Scientist: The target is a bacterial antitoxin, possibly one domain of it: MGTMEDRIIVNPKIMLGKPVIKGTRITVEVILEKLAAGFTKEEILLDYPRLTEKDVHAVLEYASKLVRKLEPPKYAQTPFAKISR

The starting minibinder is: MSRVEALRELLADLREYRRIARENAAEDARNGLSPAYLEQDREDVEEYDEAIRETERELREAEAAAQ

Predicted starting complex, target first:
């Protein structure tokens, strides 16, 4: 078991390793770009009939987990420097 | 994990994803989606087919190199 989200896969042979909705070529990136451009979830689902509401939620959850893994810079304690260690 | 083991896992994953892509295509055909959507479903299946063929080739090469 160890997968973060069952709907999103990363495979180097599919879409150059970009995260996609499993069984499709629809990337997490393209969905996030549409949301950032102001498309509603409903508009996205119309443009991608294969997608379900759960897929869009999975994209957002995947992105949230990636952001969490990046670790915020510690600059809130040292505002102008990034210190590893 | 060895390269052989990693390729075997990638191959198993790809076969599962292709099964899902095929199910998507079958469902969409049953639901009467447009020819344009059915063509997208076919292209999805083909992407996974090509990935599987490439991974199978790499696995055979890795297995041979490990012997």
């Amino acid at each position: 078991m160890g997968t973060m989200e069952d709907r999103i896969i990363v495979n180097p042979k599919i879409m150059l390793g970009k995260p996609v909705i499993k069984g499709t070529r629809i990337t997490v990136e393209v969905i996030l770009e549409k949301l950032a451009a102001g498309f509603t979830k409903e508009e996205i689902l119309l443009d991608y009939p294969r997608l379900t509401e759960k897929d869009v939620h999975a994209v957002l959850e995947y992105a949230s987990k990636l952001v969490r893994k990046l670790e915020p810079p510690k600059y809130a304690q040292t505002p102008f420097a990034k210190i590893s260690r | 994990m060895s390269r052989v083991e990693a390729l075997r896992e990638l191959l198993a994953d790809l076969r599962e994803y292709r099964r899902i892509a095929r199910e998507n295509a079958a469902e969409d055909a049953r639901n009467g989606l447009s020819p344009a959507y059915l063509e997208q479903d076919r292209e999805d299946v083909e992407e996974y087919d090509e990935a599987i063929r490439e991974t199978e080739r790499e696995l055979r090469e890795a297995e041979a190199a490990a012997q």

Colleague: All structures and outcomes here are computed predictions, not measurements.

Scientist: What does the first step, L33E in the binder's loop, do?

Colleague: It is predicted to weaken binding greatly. Leu33 has no stable contact with the target, yet with glutamate there the binder cannot be placed reliably. The contacts don't explain why.

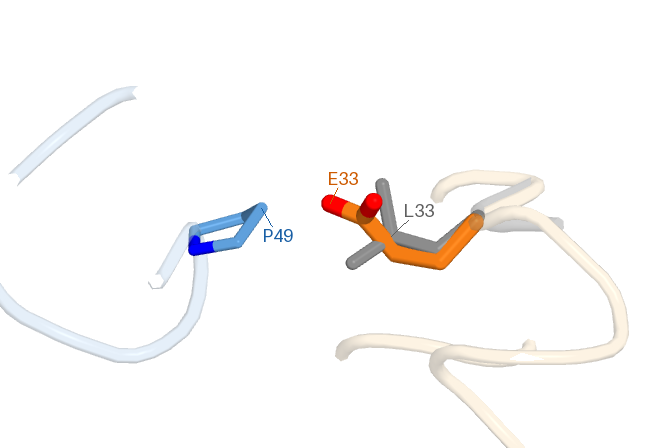
L33E overlaid on the earlier pose, with the old side chain gray, the new one orange and target Pro49 blue. These views use one predicted model apiece and draw its polar contacts as dashes; only those that persist from model to model count as bonds in the text.

Scientist: And E27S, in the binder's first helix?

Colleague: Predicted binding is about the same, so the starting design stays. Glu27 only grazes target Arg50, and serine makes no lasting contact, so there seems little to lose.

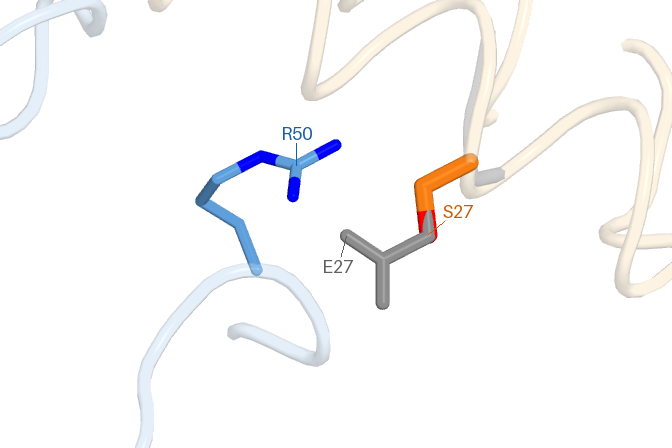
E27S with target Arg50.

Scientist: What about A21T, in the same helix?

Colleague: The modelled interface deteriorates. Ala21 rests against target Gly23, while the threonine variant has no dependable placement. Glycine lets a helix come very close, probably too close for a branched side chain.

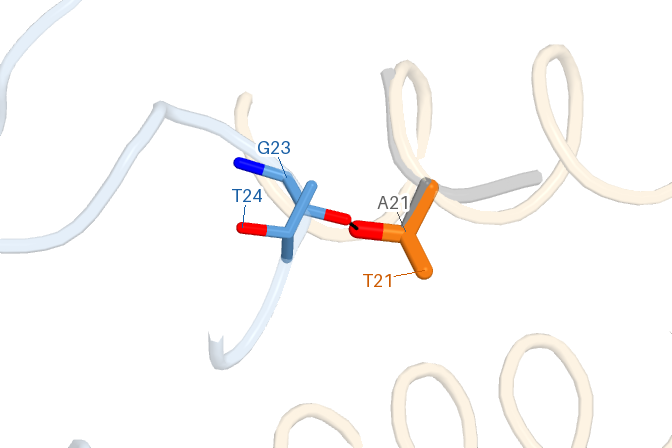
A21T with target Gly23 and Thr24.

Scientist: How does N24W fare, one turn along?

Colleague: It is predicted to impair binding severely. Asn24 lies against target Arg50 and hydrogen-bonds to it, including through backbone. With tryptophan, the binder's position becomes uncertain. The large ring probably cannot reproduce that close polar fit.

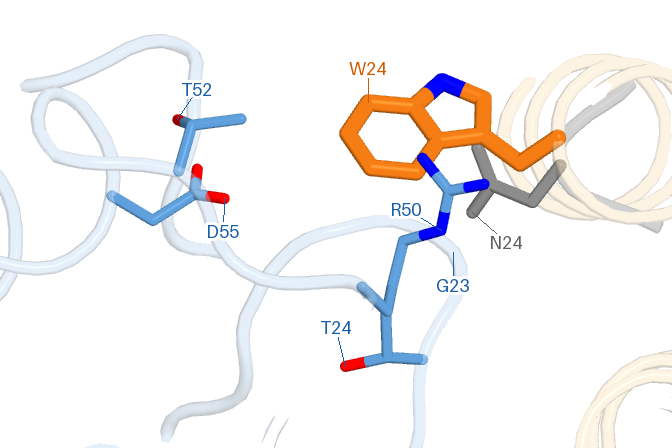
N24W overlaid on the earlier pose, with target Gly23, Thr24 and Arg50.

Scientist: And N24Q?

Colleague: This variant is predicted to bind more weakly, and its placement is also unreliable. Glutamine keeps the amide but extends it by a carbon, which suggests that bonding to target Arg50 depends on reach as well as chemistry.

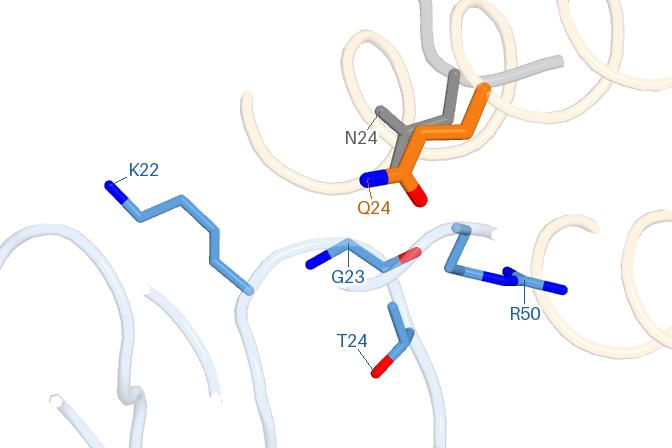
N24Q with target Lys22, Gly23, Thr24 and Arg50.

Scientist: What happens with E43S, in the second helix?

Colleague: The modelled interaction gets weaker. Glu43 forms a salt bridge with target Arg25, which the short, neutral serine hardly reaches. Binder Leu14 gains contact with target Lys13, apparently too little to replace the charge pair.

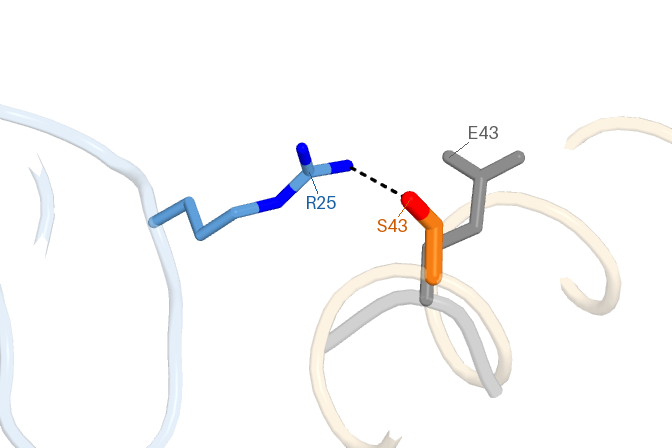
E43S with target Arg25.

Scientist: And E47A, a turn further on?

Colleague: The modelled interface improves, making this the best design so far. Glu47 hydrogen-bonds to the backbone of target Met15 and leans on target Arg25. Alanine keeps only the Arg25 contact. Perhaps that hydrogen bond doesn't repay the cost of taking a carboxylate partly out of water.

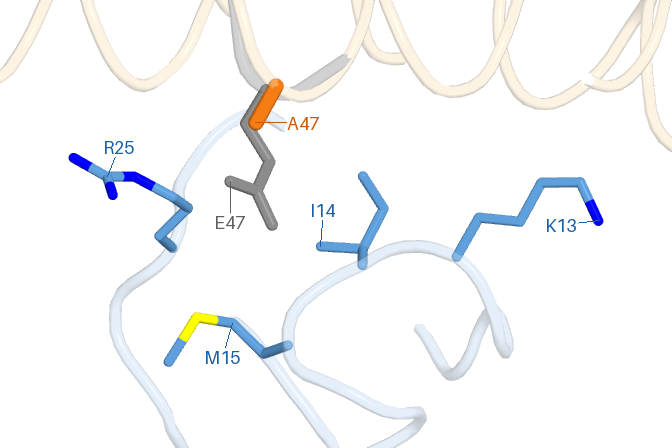
E47A with target Lys13, Ile14, Met15 and Arg25.

Scientist: With E47A carried forward, what does Y37A do, early in the second helix?

Colleague: It is predicted to strengthen binding, and it is kept too. Tyr37 touches target Pro49 and hydrogen-bonds to the backbone of target Asp47. Alanine does neither, but binder Leu10 now meets target Pro12 and Lys13, and binder Leu14 also meets Lys13. Removing the ring may let the far end of the binder settle closer.

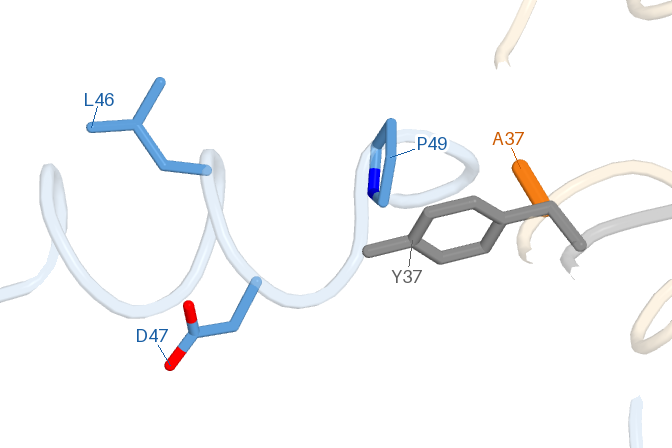
Y37A with target Leu46, Asp47 and Pro49.

Scientist: How does the loop mutation L33E fare on top of those two?

Colleague: It is predicted to impair binding. Leucine and glutamate both just brush target Pro49, while binder Gln40 loses its hydrogen bond to target Arg25. Since glutamate does worse in both backgrounds, an indirect effect on the loop's shape is possible.

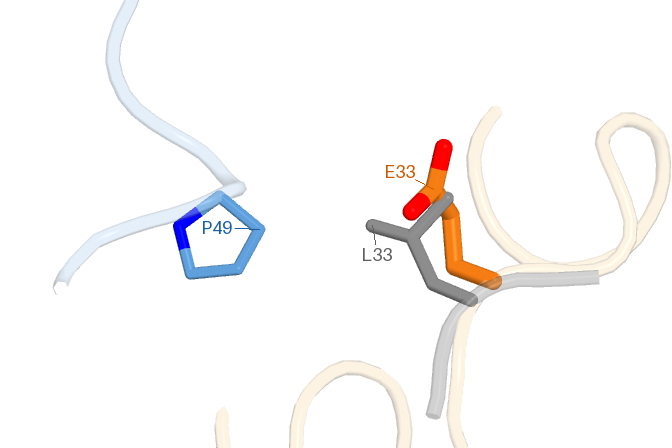
L33E with target Pro49.

Scientist: What about A51I, in the second helix?

Colleague: The modelled interaction weakens. Either residue sits against target Lys13, and binder Tyr17 gains contact with target Ile14. However, target Arg25 loses its salt bridge with binder Glu43 and its hydrogen bonds with binder Gln40 and Asp44. The added bulk may lever the helix away from that arginine.

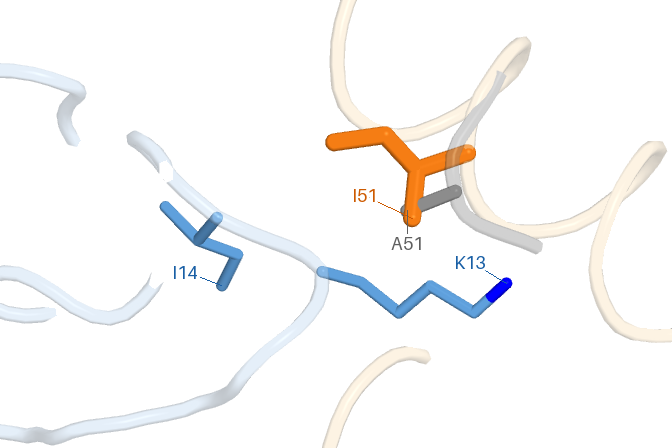
A51I with target Lys13 and Ile14.

Scientist: And Y48E, in the middle of that helix?

Colleague: Binding is predicted to weaken sharply. Tyr48 nestles against target Ile14, Gly23 and Thr24 and hydrogen-bonds to the backbone of the latter two. With glutamate, no convincing arrangement emerges. A charged group is probably a poor substitute for a ring that covers this surface.

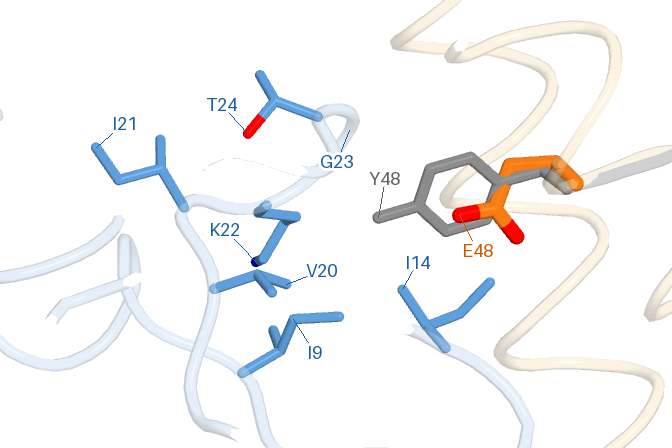
Y48E overlaid on the earlier pose, with target Ile14, Gly23 and Thr24.

Scientist: What does Y48H do?

Colleague: The modelled interface deteriorates greatly. Histidine still touches target Ile14 and Gly23, but loses Thr24 and the backbone hydrogen bonds. Binder Glu27 also loses a salt bridge to target Arg50, and binder Gln40 its bond to target Arg25. A ring alone seems insufficient without tyrosine's length and hydroxyl.

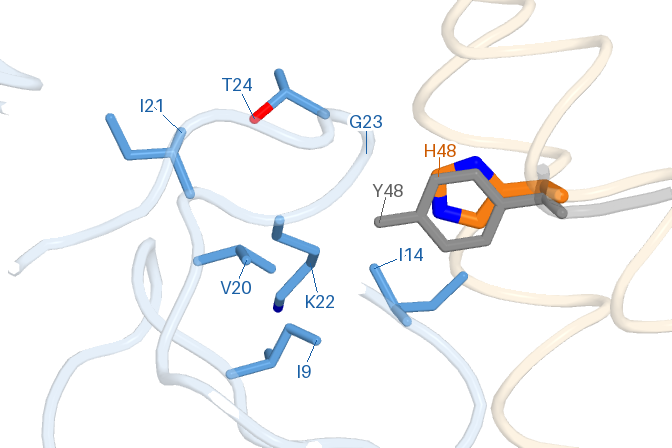
Y48H with target Ile14, Gly23 and Thr24.

Scientist: How about I20D, in the first helix?

Colleague: The variant is predicted to bind far more weakly. Ile20 covers target Lys22 and Gly23. Aspartate stays against Lys22 and forms a salt bridge with it, as does binder Glu16, but the Gly23 contact and binder Gln40's bond to target Arg25 disappear. The new charge pairs apparently cannot replace a snug nonpolar fit.

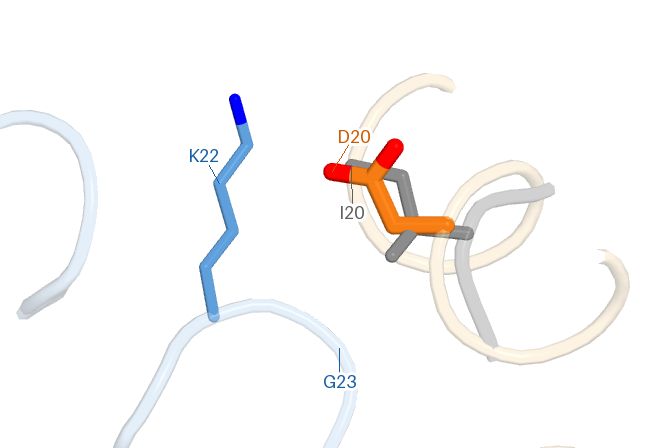
I20D with target Lys22 and Gly23.

Scientist: And D44W, in the second helix?

Colleague: The modelled interaction gets much weaker. Asp44 touches target Thr24 and holds target Arg25 by both a salt bridge and a hydrogen bond to its backbone. Tryptophan spreads over target Thr24, Arg25, Ile26 and Arg50 but makes neither bond. Binder Gln40 and Glu43 lose their bonds to Arg25 too, and packing shifts elsewhere. Broader contact seems a poor trade for this polar network.

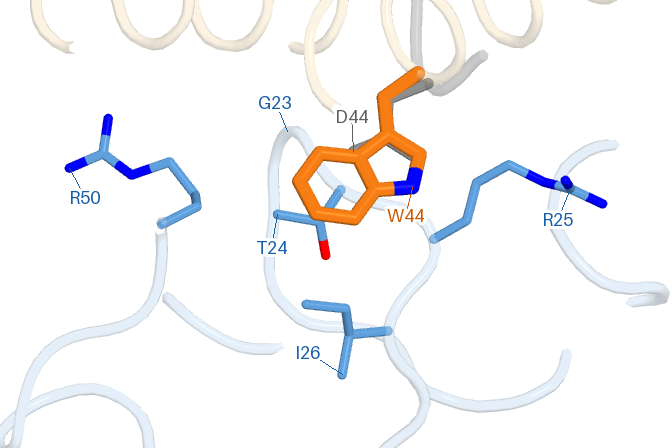
D44W with target Thr24, Arg25, Ile26 and Arg50.

Scientist: What does N24F do, in the first helix?

Colleague: It is predicted to weaken binding substantially. Phenylalanine still lies against target Arg50 but cannot make asparagine's side-chain hydrogen bond, and binder Gln40 loses its bond to target Arg25. Together with tryptophan and glutamine, this suggests a need for a short polar residue.

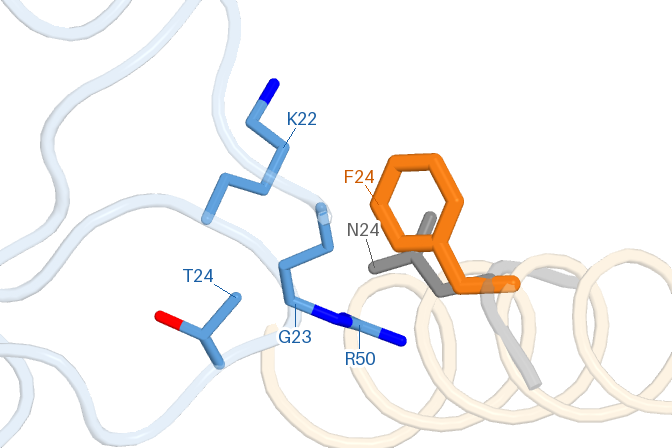
N24F with target Lys22, Gly23, Thr24 and Arg50.

Scientist: And A21H, a turn earlier?

Colleague: The modelled interface deteriorates badly. Alanine's close fit on target Gly23 gives way to an uncertain placement. As with threonine, lack of room is the likely cause.

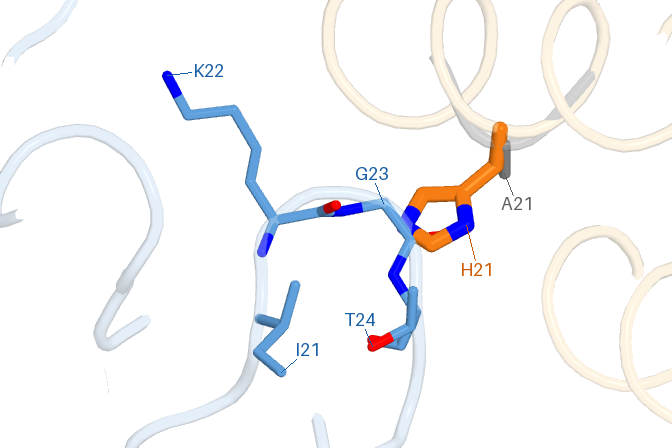
A21H overlaid on the earlier pose, with target Ile21, Lys22, Gly23 and Thr24.

Scientist: What about L10E, earlier in that helix?

Colleague: It is predicted to improve binding, and it joins the best design so far. Leu10 rests on target Pro12 and Lys13, whereas glutamate hydrogen-bonds to target Asn11 and forms a salt bridge with Lys13. Binder Thr55 gains a hydrogen bond to that lysine, although binder Leu14 loses contact with target Asn11, Lys13 and Ile14. Polar partners may suit this part of the target's loop better.

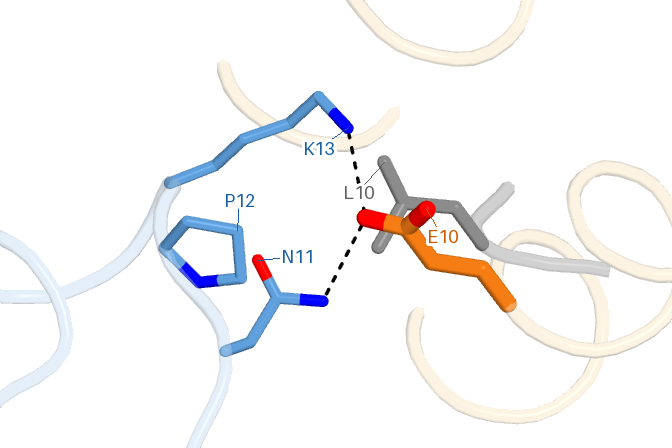
L10E with target Asn11, Pro12 and Lys13.

Scientist: And E10Q, at that same position?

Colleague: Predicted binding is essentially unchanged, so Glu10 stays. Glutamine gives up the bonds to target Asn11 and Lys13 and only skims the lysine, while binder Leu14 regains contact with Asn11. The salt bridge alone is therefore unlikely to explain glutamate's advantage over leucine. Being polar may matter more.

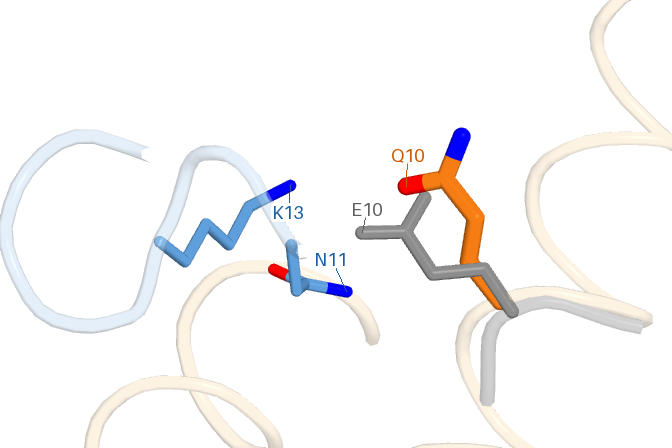
E10Q with target Asn11 and Lys13.

Scientist: Which design is best overall?

Colleague: The one carrying L10E, Y37A and E47A, which has a confidently modelled interface and is predicted to bind far more tightly than the start: MSRVEALREELADLREYRRIARENAAEDARNGLSPAALEQDREDVEAYDEAIRETERELREAEAAAQ

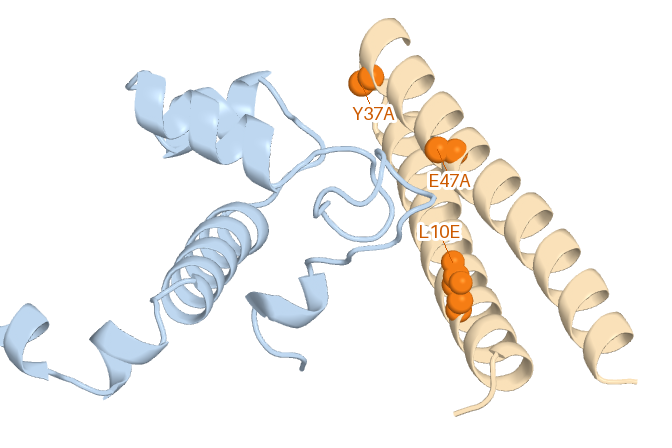
The final complex, with the target pale blue, the binder pale orange and the side chains changed by L10E, Y37A and E47A as orange spheres.

Scientist: So what does this target want from a binder?

Colleague: The predictions favor a close fit around target Gly23 and Thr24: nonpolar Ile20, tiny Ala21, and Tyr48 to provide both a ring and hydrogen bonds to the target's backbone. They also favor polar partners for the target's basic residues. Binder Glu43 and Asp44 pair with Arg25, binder Asn24 and the unvaried Asp28 engage Arg50, and binder Glu10, Thr55 and Glu58 meet Lys13, though glutamine serves about as well at position 10.

Alanine is preferred to the original residues at binder positions 37 and 47, even at the cost of hydrogen bonds. The predictions argue against extra bulk at binder positions 21, 24, 44 and 51, against acidic side chains at 20, 33 and 48, and against giving up the salt bridges to target Arg25.